# A nanobody against a CopG domain protein

The target is a ribbon-helix-helix protein CopG domain-containing protein.

Target sequence: MKATSFRINRTLKEMEEEIIKRNDVTKASIHRKAIRNFYEDSDHKIMDKFLIKEKKSPNYVERKEKESVYLSEEMEKMLQEIAGENNCNISTVFFYALTIYVTREYSHL

Starting nanobody, numbered sequentially along the chain: QVQLVESGGGLVQAGGSLRLSCAASGSLSKFLLIGWYRQAPGKQRDFLAVITSGGGTSYADSVKGRFTISRDNAKNTAYLQMNSLKVEDTAVYYCAALFFEFLEFSYWGQGTQVTVSS

Folding the sequences together gives this model.
Amino acid sequence: MKATSFRINRTLKEMEEEIIKRNDVTKASIHRKAIRNFYEDSDHKIMDKFLIKEKKSPNYVERKEKESVYLSEEMEKMLQEIAGENNCNISTVFFYALTIYVTREYSHL
Amino acid sequence: QVQLVESGGGLVQAGGSLRLSCAASGSLSKFLLIGWYRQAPGKQRDFLAVITSGGGTSYADSVKGRFTISRDNAKNTAYLQMNSLKVEDTAVYYCAALFFEFLEFSYWGQGTQVTVSS
Repeated sequence: MKATSFRINRTLKEMEEEIIKRNDVTKASIHRKAIRNFYEDSDHKIMDKFLIKEKKSPNYVERKEKESVYLSEEMEKMLQEIAGENNCNISTVFFYALTIYVTREYSHL
Repeated sequence: QVQLVESGGGLVQAGGSLRLSCAASGSLSKFLLIGWYRQAPGKQRDFLAVITSGGGTSYADSVKGRFTISRDNAKNTAYLQMNSLKVEDTAVYYCAALFFEFLEFSYWGQGTQVTVSS
């Protein structure tokens, strides 16, 4: 396990907090499931808007919020593999994976 | 402007099958999630199934094993295959799409009626 942080969207962080509260789950469990679920998807392609790094671009997906993450060796390897497939960094993979998982779980509340 | 139109509903006997379609007027590749919901008269809208842009699926326990969600990006259409239908599956079925800019389900179809007779 190593402690790190990634940037995510404020709206996403608020949705995550509601899931934690309503479902009585931990942030760590959300992170683990988000990464594993995306890794196990049939298609690891990240939507183009999430790959935009230019913050001034009108299509840039804002990610100003710091999200503290405890990464196991397994989680880090999953992120690195997907990052290589998309030619991006692991923080982008984490943000995308978390976005899919959190929005899906939030839709069930 | 994005519009979703459900089709494939109808009357079917218990134990039967139906395939619902959700045709989008815009590209399905813009949606992070596509989901199916249903609402019986006098009841709250129930979640059934969701499919992600990457093909991952999730199902409500009440339909797991009987219903299958899929998508065909070339046809801009999502599907709900419903097998082993029961009378309690009678409802109006809706598709919905989550647009990533809003991080909420922003588009809903008008619904298609499914009636399961015993």

Every structure and every effect on binding described here comes from computation, not from an experiment.

## The binding loops and the target's helices

Does changing the binder's Gly54 to Arg, Gly56 to Ser and Leu98 to Ile reduce its affinity for the target? No, it raises the predicted affinity, and this variant becomes the baseline.

The starting nanobody cannot be placed reliably on the target, but this one can. In CDR2, Arg54 forms a salt bridge with target Asp41, hydrogen-bonds to Tyr96 and the backbone of Asp43 and Lys45, and rests against Ile100. Binder Ser56 hydrogen-bonds to target Arg104, while Ile98 in CDR3 meets target Met15. Arginine's reach and hydrogen-bond donors seem well suited to this site, though the trial cannot divide credit among the changes.

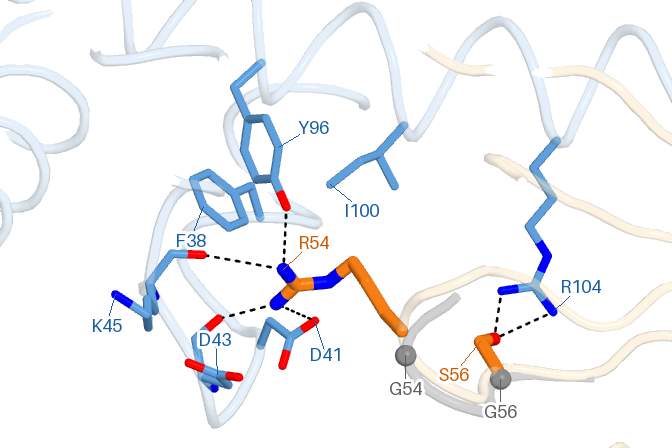
Gly54 to Arg and Gly56 to Ser near target Asp41, Tyr96 and Arg104, with the old binder laid onto the new pose, old side chains in gray, new ones in orange and target residues in blue. Throughout, dashed lines are the polar contacts of just the one model drawn; only those that persist from model to model count as bonds in the text.

Is changing the binder's Glu104 to Leu good or bad for binding? Bad, according to the prediction, so the baseline stays. This CDR3 glutamate only grazes target Thr11, yet with leucine the binder has no dependable placement. So faint a contact does not explain the loss.

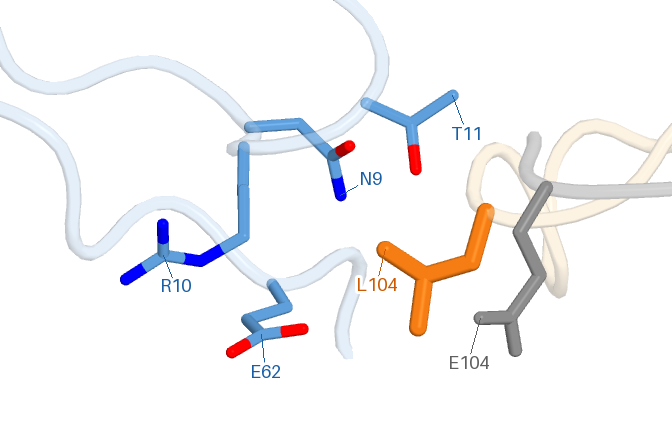
Glu104 to Leu, with target Asn9, Arg10, Thr11 and Glu62.

Does the binder gain or lose affinity with Leu33 to Phe? It loses a great deal of predicted affinity. Leu33, in CDR1, lies against Thr103 and Ser107 on a target helix, and the variant finds no convincing way to dock. Both side chains are hydrophobic, so shape is the likelier problem: a broad, rigid ring may not fit where leucine does.

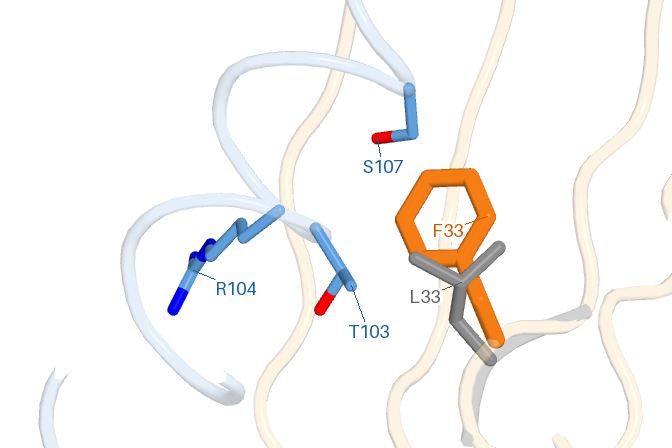
Leu33 to Phe, overlaid on the baseline pose beside target Thr103, Arg104 and Ser107.

If the binder carried Ile98 to Ser, would its binding get stronger? No, it is predicted to weaken, and Ile98 stays. Isoleucine offers a nonpolar surface to target Met15, whereas with serine the binder's position becomes uncertain. A small polar side chain is probably a poor partner for methionine.

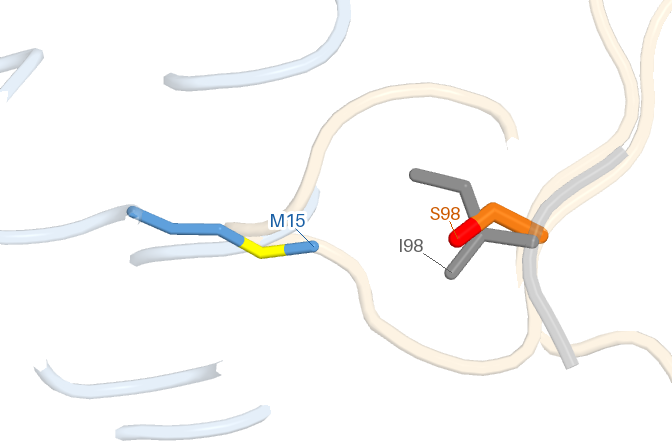
Ile98 to Ser, overlaid on the baseline pose beside target Met15.

Does changing the binder's Val50 to Ile reduce its affinity? Yes, the computed affinity drops sharply. Val50, in CDR2, only brushes target Ser107 and His108, but one extra methylene group leaves the complex without a reliable arrangement. Crowding is possible, although these light contacts do not account for so large an effect.

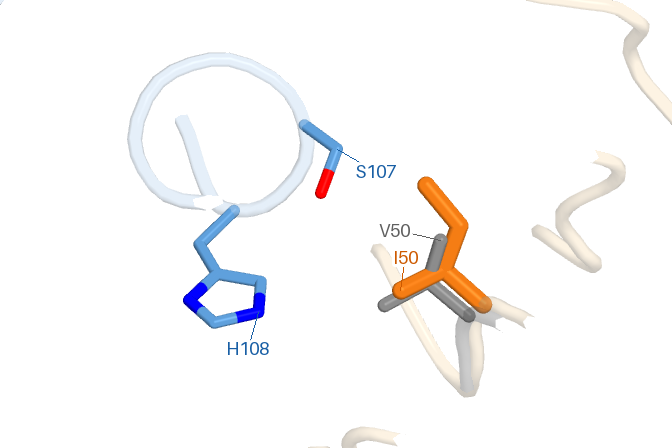
Val50 to Ile, overlaid on the baseline pose near target Ser107 and His108.

## Around the target's Asp41 and Met47

Is Phe100 to Val in the binder good or bad for binding? Good: predicted binding improves, and Val100 joins the baseline.

In CDR3, Phe100 sits against target Met47 and Phe50. Valine keeps those partners and adds Lys49. Elsewhere, binder Leu32 trades target Thr103 for Met47, binder Arg54 picks up target Phe38, and binder Phe105 reaches target Ser107. The smaller hydrophobic side chain may let the loops settle more closely onto the target.

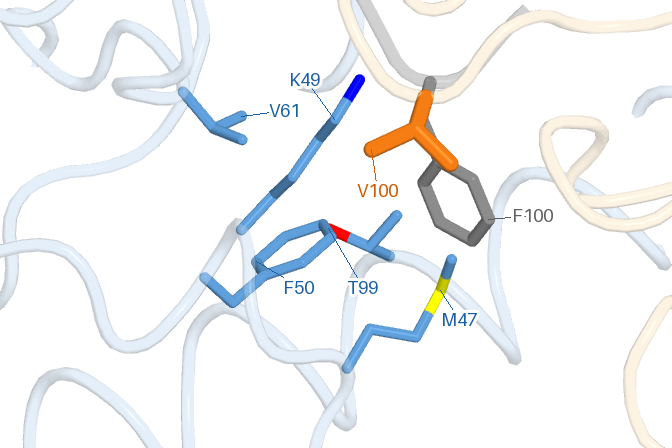
Phe100 to Val, with target Met47, Lys49, Phe50, Val61 and Thr99.

With Arg54 to Ser and Ser58 to Lys, does the binder gain or lose affinity? It loses heavily in the prediction, and neither change is kept. In the baseline, Arg54 ties into the target around Asp41, and Ser58, also in CDR2, hydrogen-bonds to target His108. The variant has no trustworthy pose. Losing the arginine's network is a plausible cause, but the lysine may contribute too.

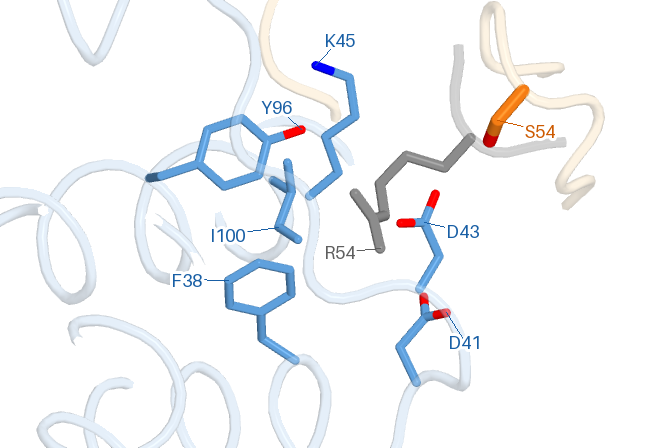
Arg54 to Ser, overlaid on the baseline pose among target Phe38, Asp41, Tyr96 and Ile100.

Would the binder hold more tightly with Leu33 to Ile, Arg54 to Gly and Phe105 to Asn? No, its modelled binding becomes much weaker. The changes disturb Leu33's fit against target Thr103 and Ser107, remove the salt bridge to target Asp41, and take away a CDR3 ring that leans on target Tyr106 and Ser107. The variant cannot be docked with confidence, and no single change can be assigned the blame.

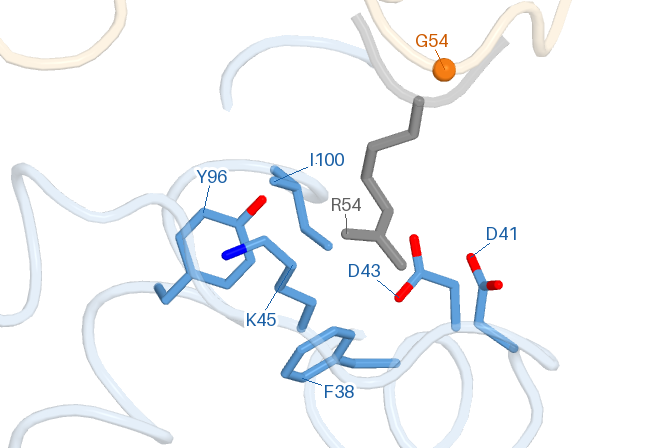
Arg54 to Gly, overlaid on the baseline pose among target Asp41, Asp43, Lys45 and Tyr96.

## Near the target's Thr11, Arg104 and His108

On the baseline that now contains Val100, does Glu104 to Leu reduce the binder's affinity? Yes, and this time the predicted loss is large. The glutamate makes only glancing contact with target Thr11 and Met15, and leucine again leaves the pose unresolved. The contacts offer no explanation; perhaps the glutamate helps shape CDR3.

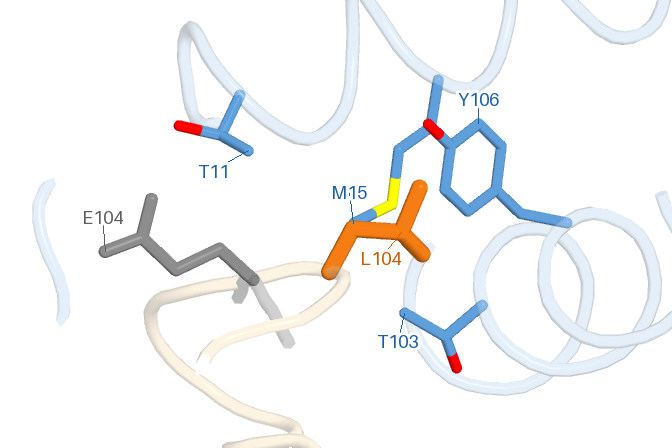
Glu104 to Leu, overlaid on the baseline pose near target Thr11, Met15, Thr103 and Tyr106.

Is changing the binder's Ser58 to Asp good or bad for binding? It is predicted to be good, and Asp58 is carried forward. Serine hydrogen-bonds to target His108. Aspartate preserves that bond, also presses against the histidine, and forms a salt bridge with target Arg104. A short acidic side chain appears to complement this basic stretch of helix.

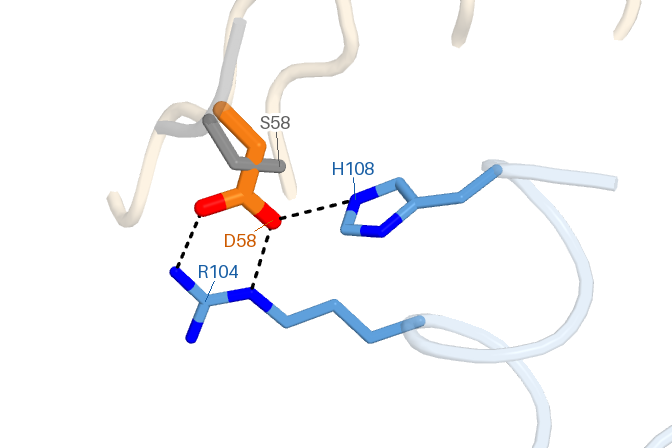
Ser58 to Asp, with target Arg104 and His108.

Does the binder gain or lose affinity with Ser56 to Leu? Neither: computed affinity is about the same, and the baseline keeps Ser56. Serine's hydrogen bond to target Arg104 gives way to leucine's packing against the same residue. Arginine has both a polar tip and a hydrocarbon stem, so one kind of contact may compensate for the other.

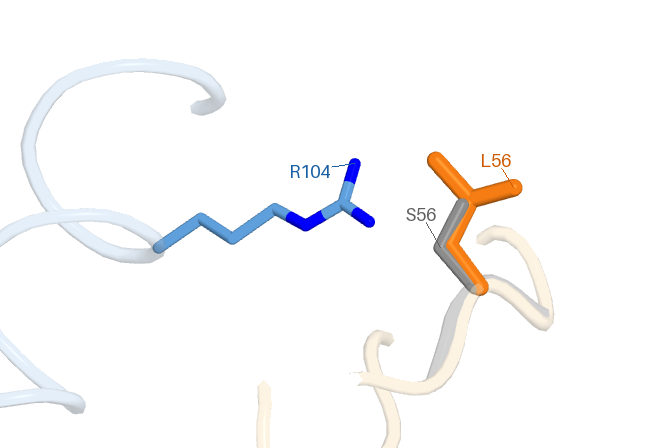
Ser56 to Leu, beside target Arg104.

If the binder carried Leu32 to Gly and Thr57 to Asp, would binding get stronger? No, it is expected to weaken greatly. Leu32 in CDR1 rests on target Met47, while Thr57 in CDR2 just skims target Arg104. With both replaced, no clear pose emerges. Glycine removes a hydrophobic side chain and may loosen the loop, but its effect cannot be separated from the aspartate's.

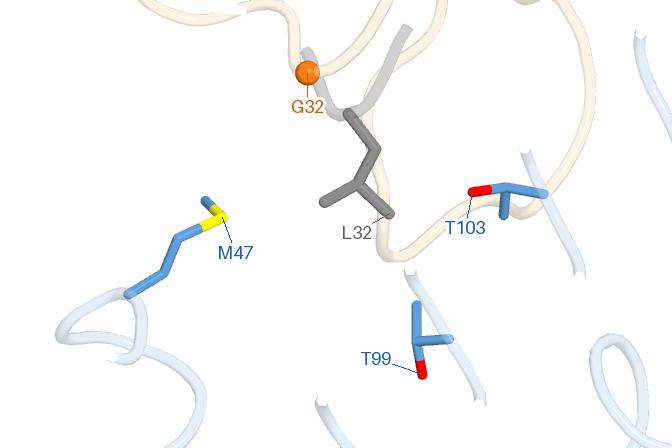
Leu32 to Gly, with target Met47, Thr99 and Thr103.

Does Leu33 to Ser reduce the binder's affinity? Yes, predicted affinity falls steeply. Leucine covers target Thr103 and Ser107, and the serine variant cannot be placed reliably. Since phenylalanine also fares badly here, the site seems to need a side chain of about leucine's size and shape, with serine too small or too polar.

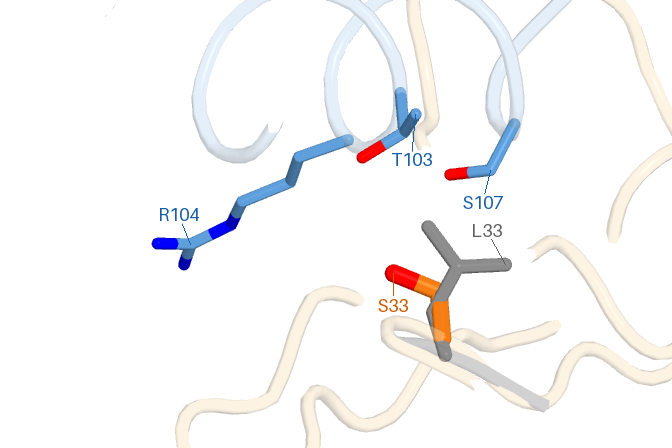
Leu33 to Ser, overlaid on the baseline pose beside target Thr103, Arg104 and Ser107.

Is the binder's Thr52 to Ser good or bad for binding? Bad, as modelled, so Thr52 stays.

This CDR2 threonine lies against target Arg104, whereas serine makes no lasting contact with the target. Binder Leu33 also loses target Ser107, and binder Arg54 exchanges packing on target Ile100 for Asp43. A new backbone hydrogen bond from binder Thr57 to target Arg104 evidently does not compensate. Threonine's methyl group may help seat the binder along the helix.

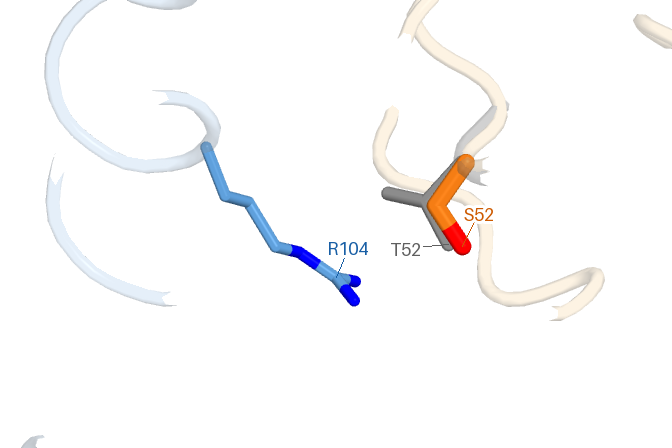
Thr52 to Ser, beside target Arg104.

## The target's loops

Does the binder gain or lose affinity with Val100 to Asp and Glu104 to His? It is predicted to lose a great deal. In the current baseline, Val100 contacts target Met47 and Lys49, and Glu104 rests on target Thr11. The variant's placement is uncertain. Putting a charge against methionine may be costly, but replacing Glu104 has already hurt on its own, so either change could be responsible.

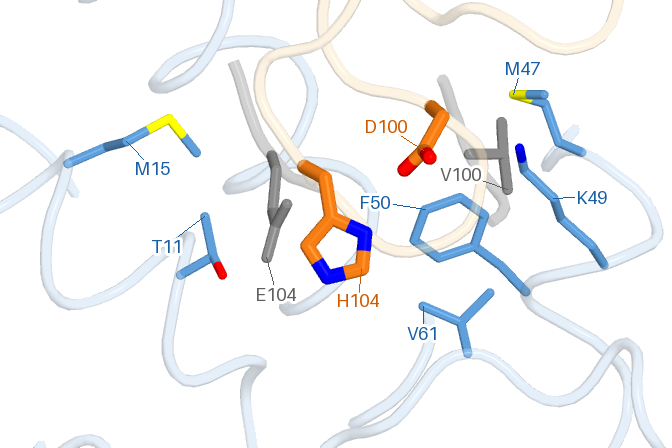
Val100 to Asp and Glu104 to His, with target Thr11, Met15, Met47, Lys49 and Phe50.

Would Arg54 to Ser alone strengthen the binder's hold? No, computed binding is far weaker, and Arg54 stays.

Serine still hydrogen-bonds to target Asp41, as binder Ser56 now does too. Gone, however, are the salt bridge, the bonds to target Tyr96 and the backbone of Asp43 and Lys45, and the packing on Phe38 and Ile100. Farther away, binder Leu33 and Phe47 lose target Ser107, and binder Asp58 loses its salt bridge to target Arg104. This isolated change suggests that Arg54 positions much of the interface.

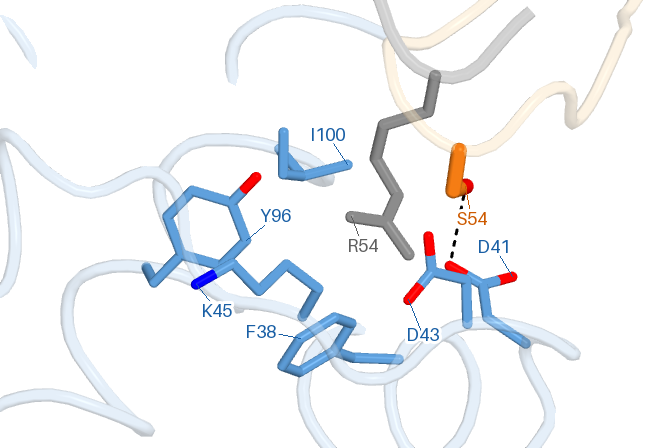
Arg54 to Ser, with target Phe38, Asp41, Asp43, Lys45, Tyr96 and Ile100.

Does Phe102 to Asn reduce the binder's affinity? No, it raises the predicted affinity, and Asn102 enters the baseline. The CDR3 phenylalanine has no consistent partner on the target, and asparagine only brushes target Asn9 and Thr11. These contacts hardly explain the gain. A small polar residue may simply suit the loop better than an unengaged aromatic ring.

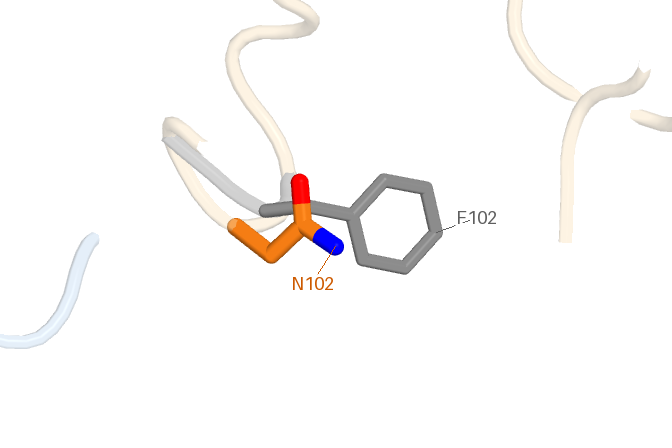
Phe102 to Asn, with no target residue close enough to be drawn.

Are the binder changes Ser56 to Asn and Glu101 to Gln good or bad for binding? Good, by prediction, and both are carried forward.

Asn56 keeps the hydrogen bond to target Arg104 and adds packing against it. In CDR3, Glu101 has no stable target contact, whereas Gln101 hydrogen-bonds to the backbone of target Pro58 and Tyr60 and lies against Asn59. An amide can donate hydrogen bonds to backbone carbonyls, which a carboxylate cannot. Either change, or both, could supply the gain.

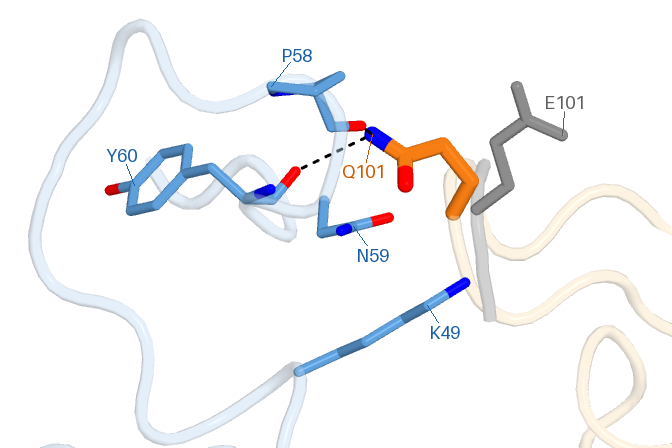
Glu101 to Gln, with target Lys49, Pro58, Asn59 and Tyr60.

Does the binder gain or lose affinity with Gln101 to Trp? It loses predicted affinity, so Gln101 stays. Tryptophan gives up glutamine's bonds to the backbone of target Pro58 and Tyr60, along with the packing on Asn59, and only grazes Tyr60 and Val61. This target loop seems to favor a slender hydrogen-bonding group over aromatic bulk.

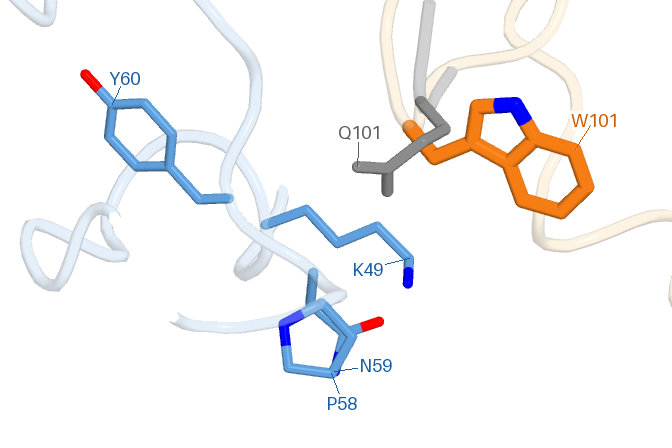
Gln101 to Trp, with target Lys49, Pro58, Asn59 and Tyr60.

## The whole interface

The best design carries Gly54 to Arg, Gly56 to Asn, Ser58 to Asp, Leu98 to Ile, Phe100 to Val, Glu101 to Gln and Phe102 to Asn. It is predicted to bind far better than the starting nanobody, and its interface is modelled with confidence.

Final sequence: QVQLVESGGGLVQAGGSLRLSCAASGSLSKFLLIGWYRQAPGKQRDFLAVITSRGNTDYADSVKGRFTISRDNAKNTAYLQMNSLKVEDTAVYYCAAIFVQNLEFSYWGQGTQVTVSS

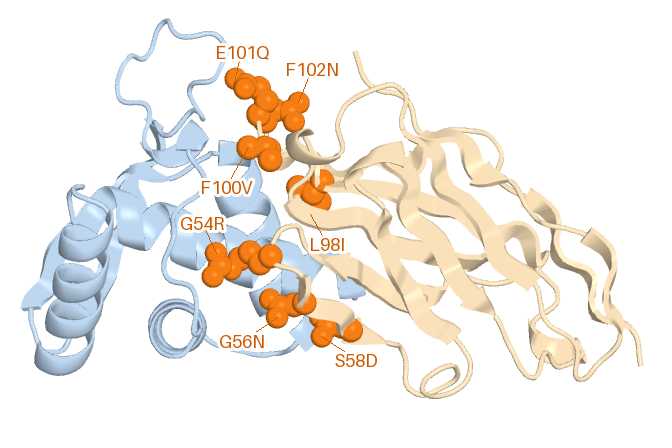
The whole final complex, with the target in pale blue, the binder in pale orange and the side chains that differ from the start as orange spheres.

In CDR2, the predictions favor complementary charges: arginine at binder position 54 to reach target Asp41 and the nearby backbone, and aspartate at 58 to meet target Arg104 and His108. Binder Thr52 and Asn56 also engage Arg104. Position 52 appears to need its methyl group, while 56 accepts either polar or nonpolar contact.

For packing, they favor medium or compact aliphatic side chains: binder Leu33 against target Thr103 and Ser107, Ile98 against target Met15 and Thr103, and Val100 against target Met47 and Lys49. In the middle of CDR3 they favor polar residues, with Gln101 bonding to the target backbone, asparagine at 102 and glutamate retained at 104. Binder Leu32, Leu103, Phe105 and the framework residues Tyr37 and Phe47 also contact the target, though no trial tests them individually.

The predictions disfavor shortening the binder's Arg54, adding bulk at 33, 50 or 101, and putting serine at 33, 52 or 98. They also argue against treating a lightly contacting residue as free to change, since the replacements tried at binder Val50 and Glu104 all cost predicted affinity.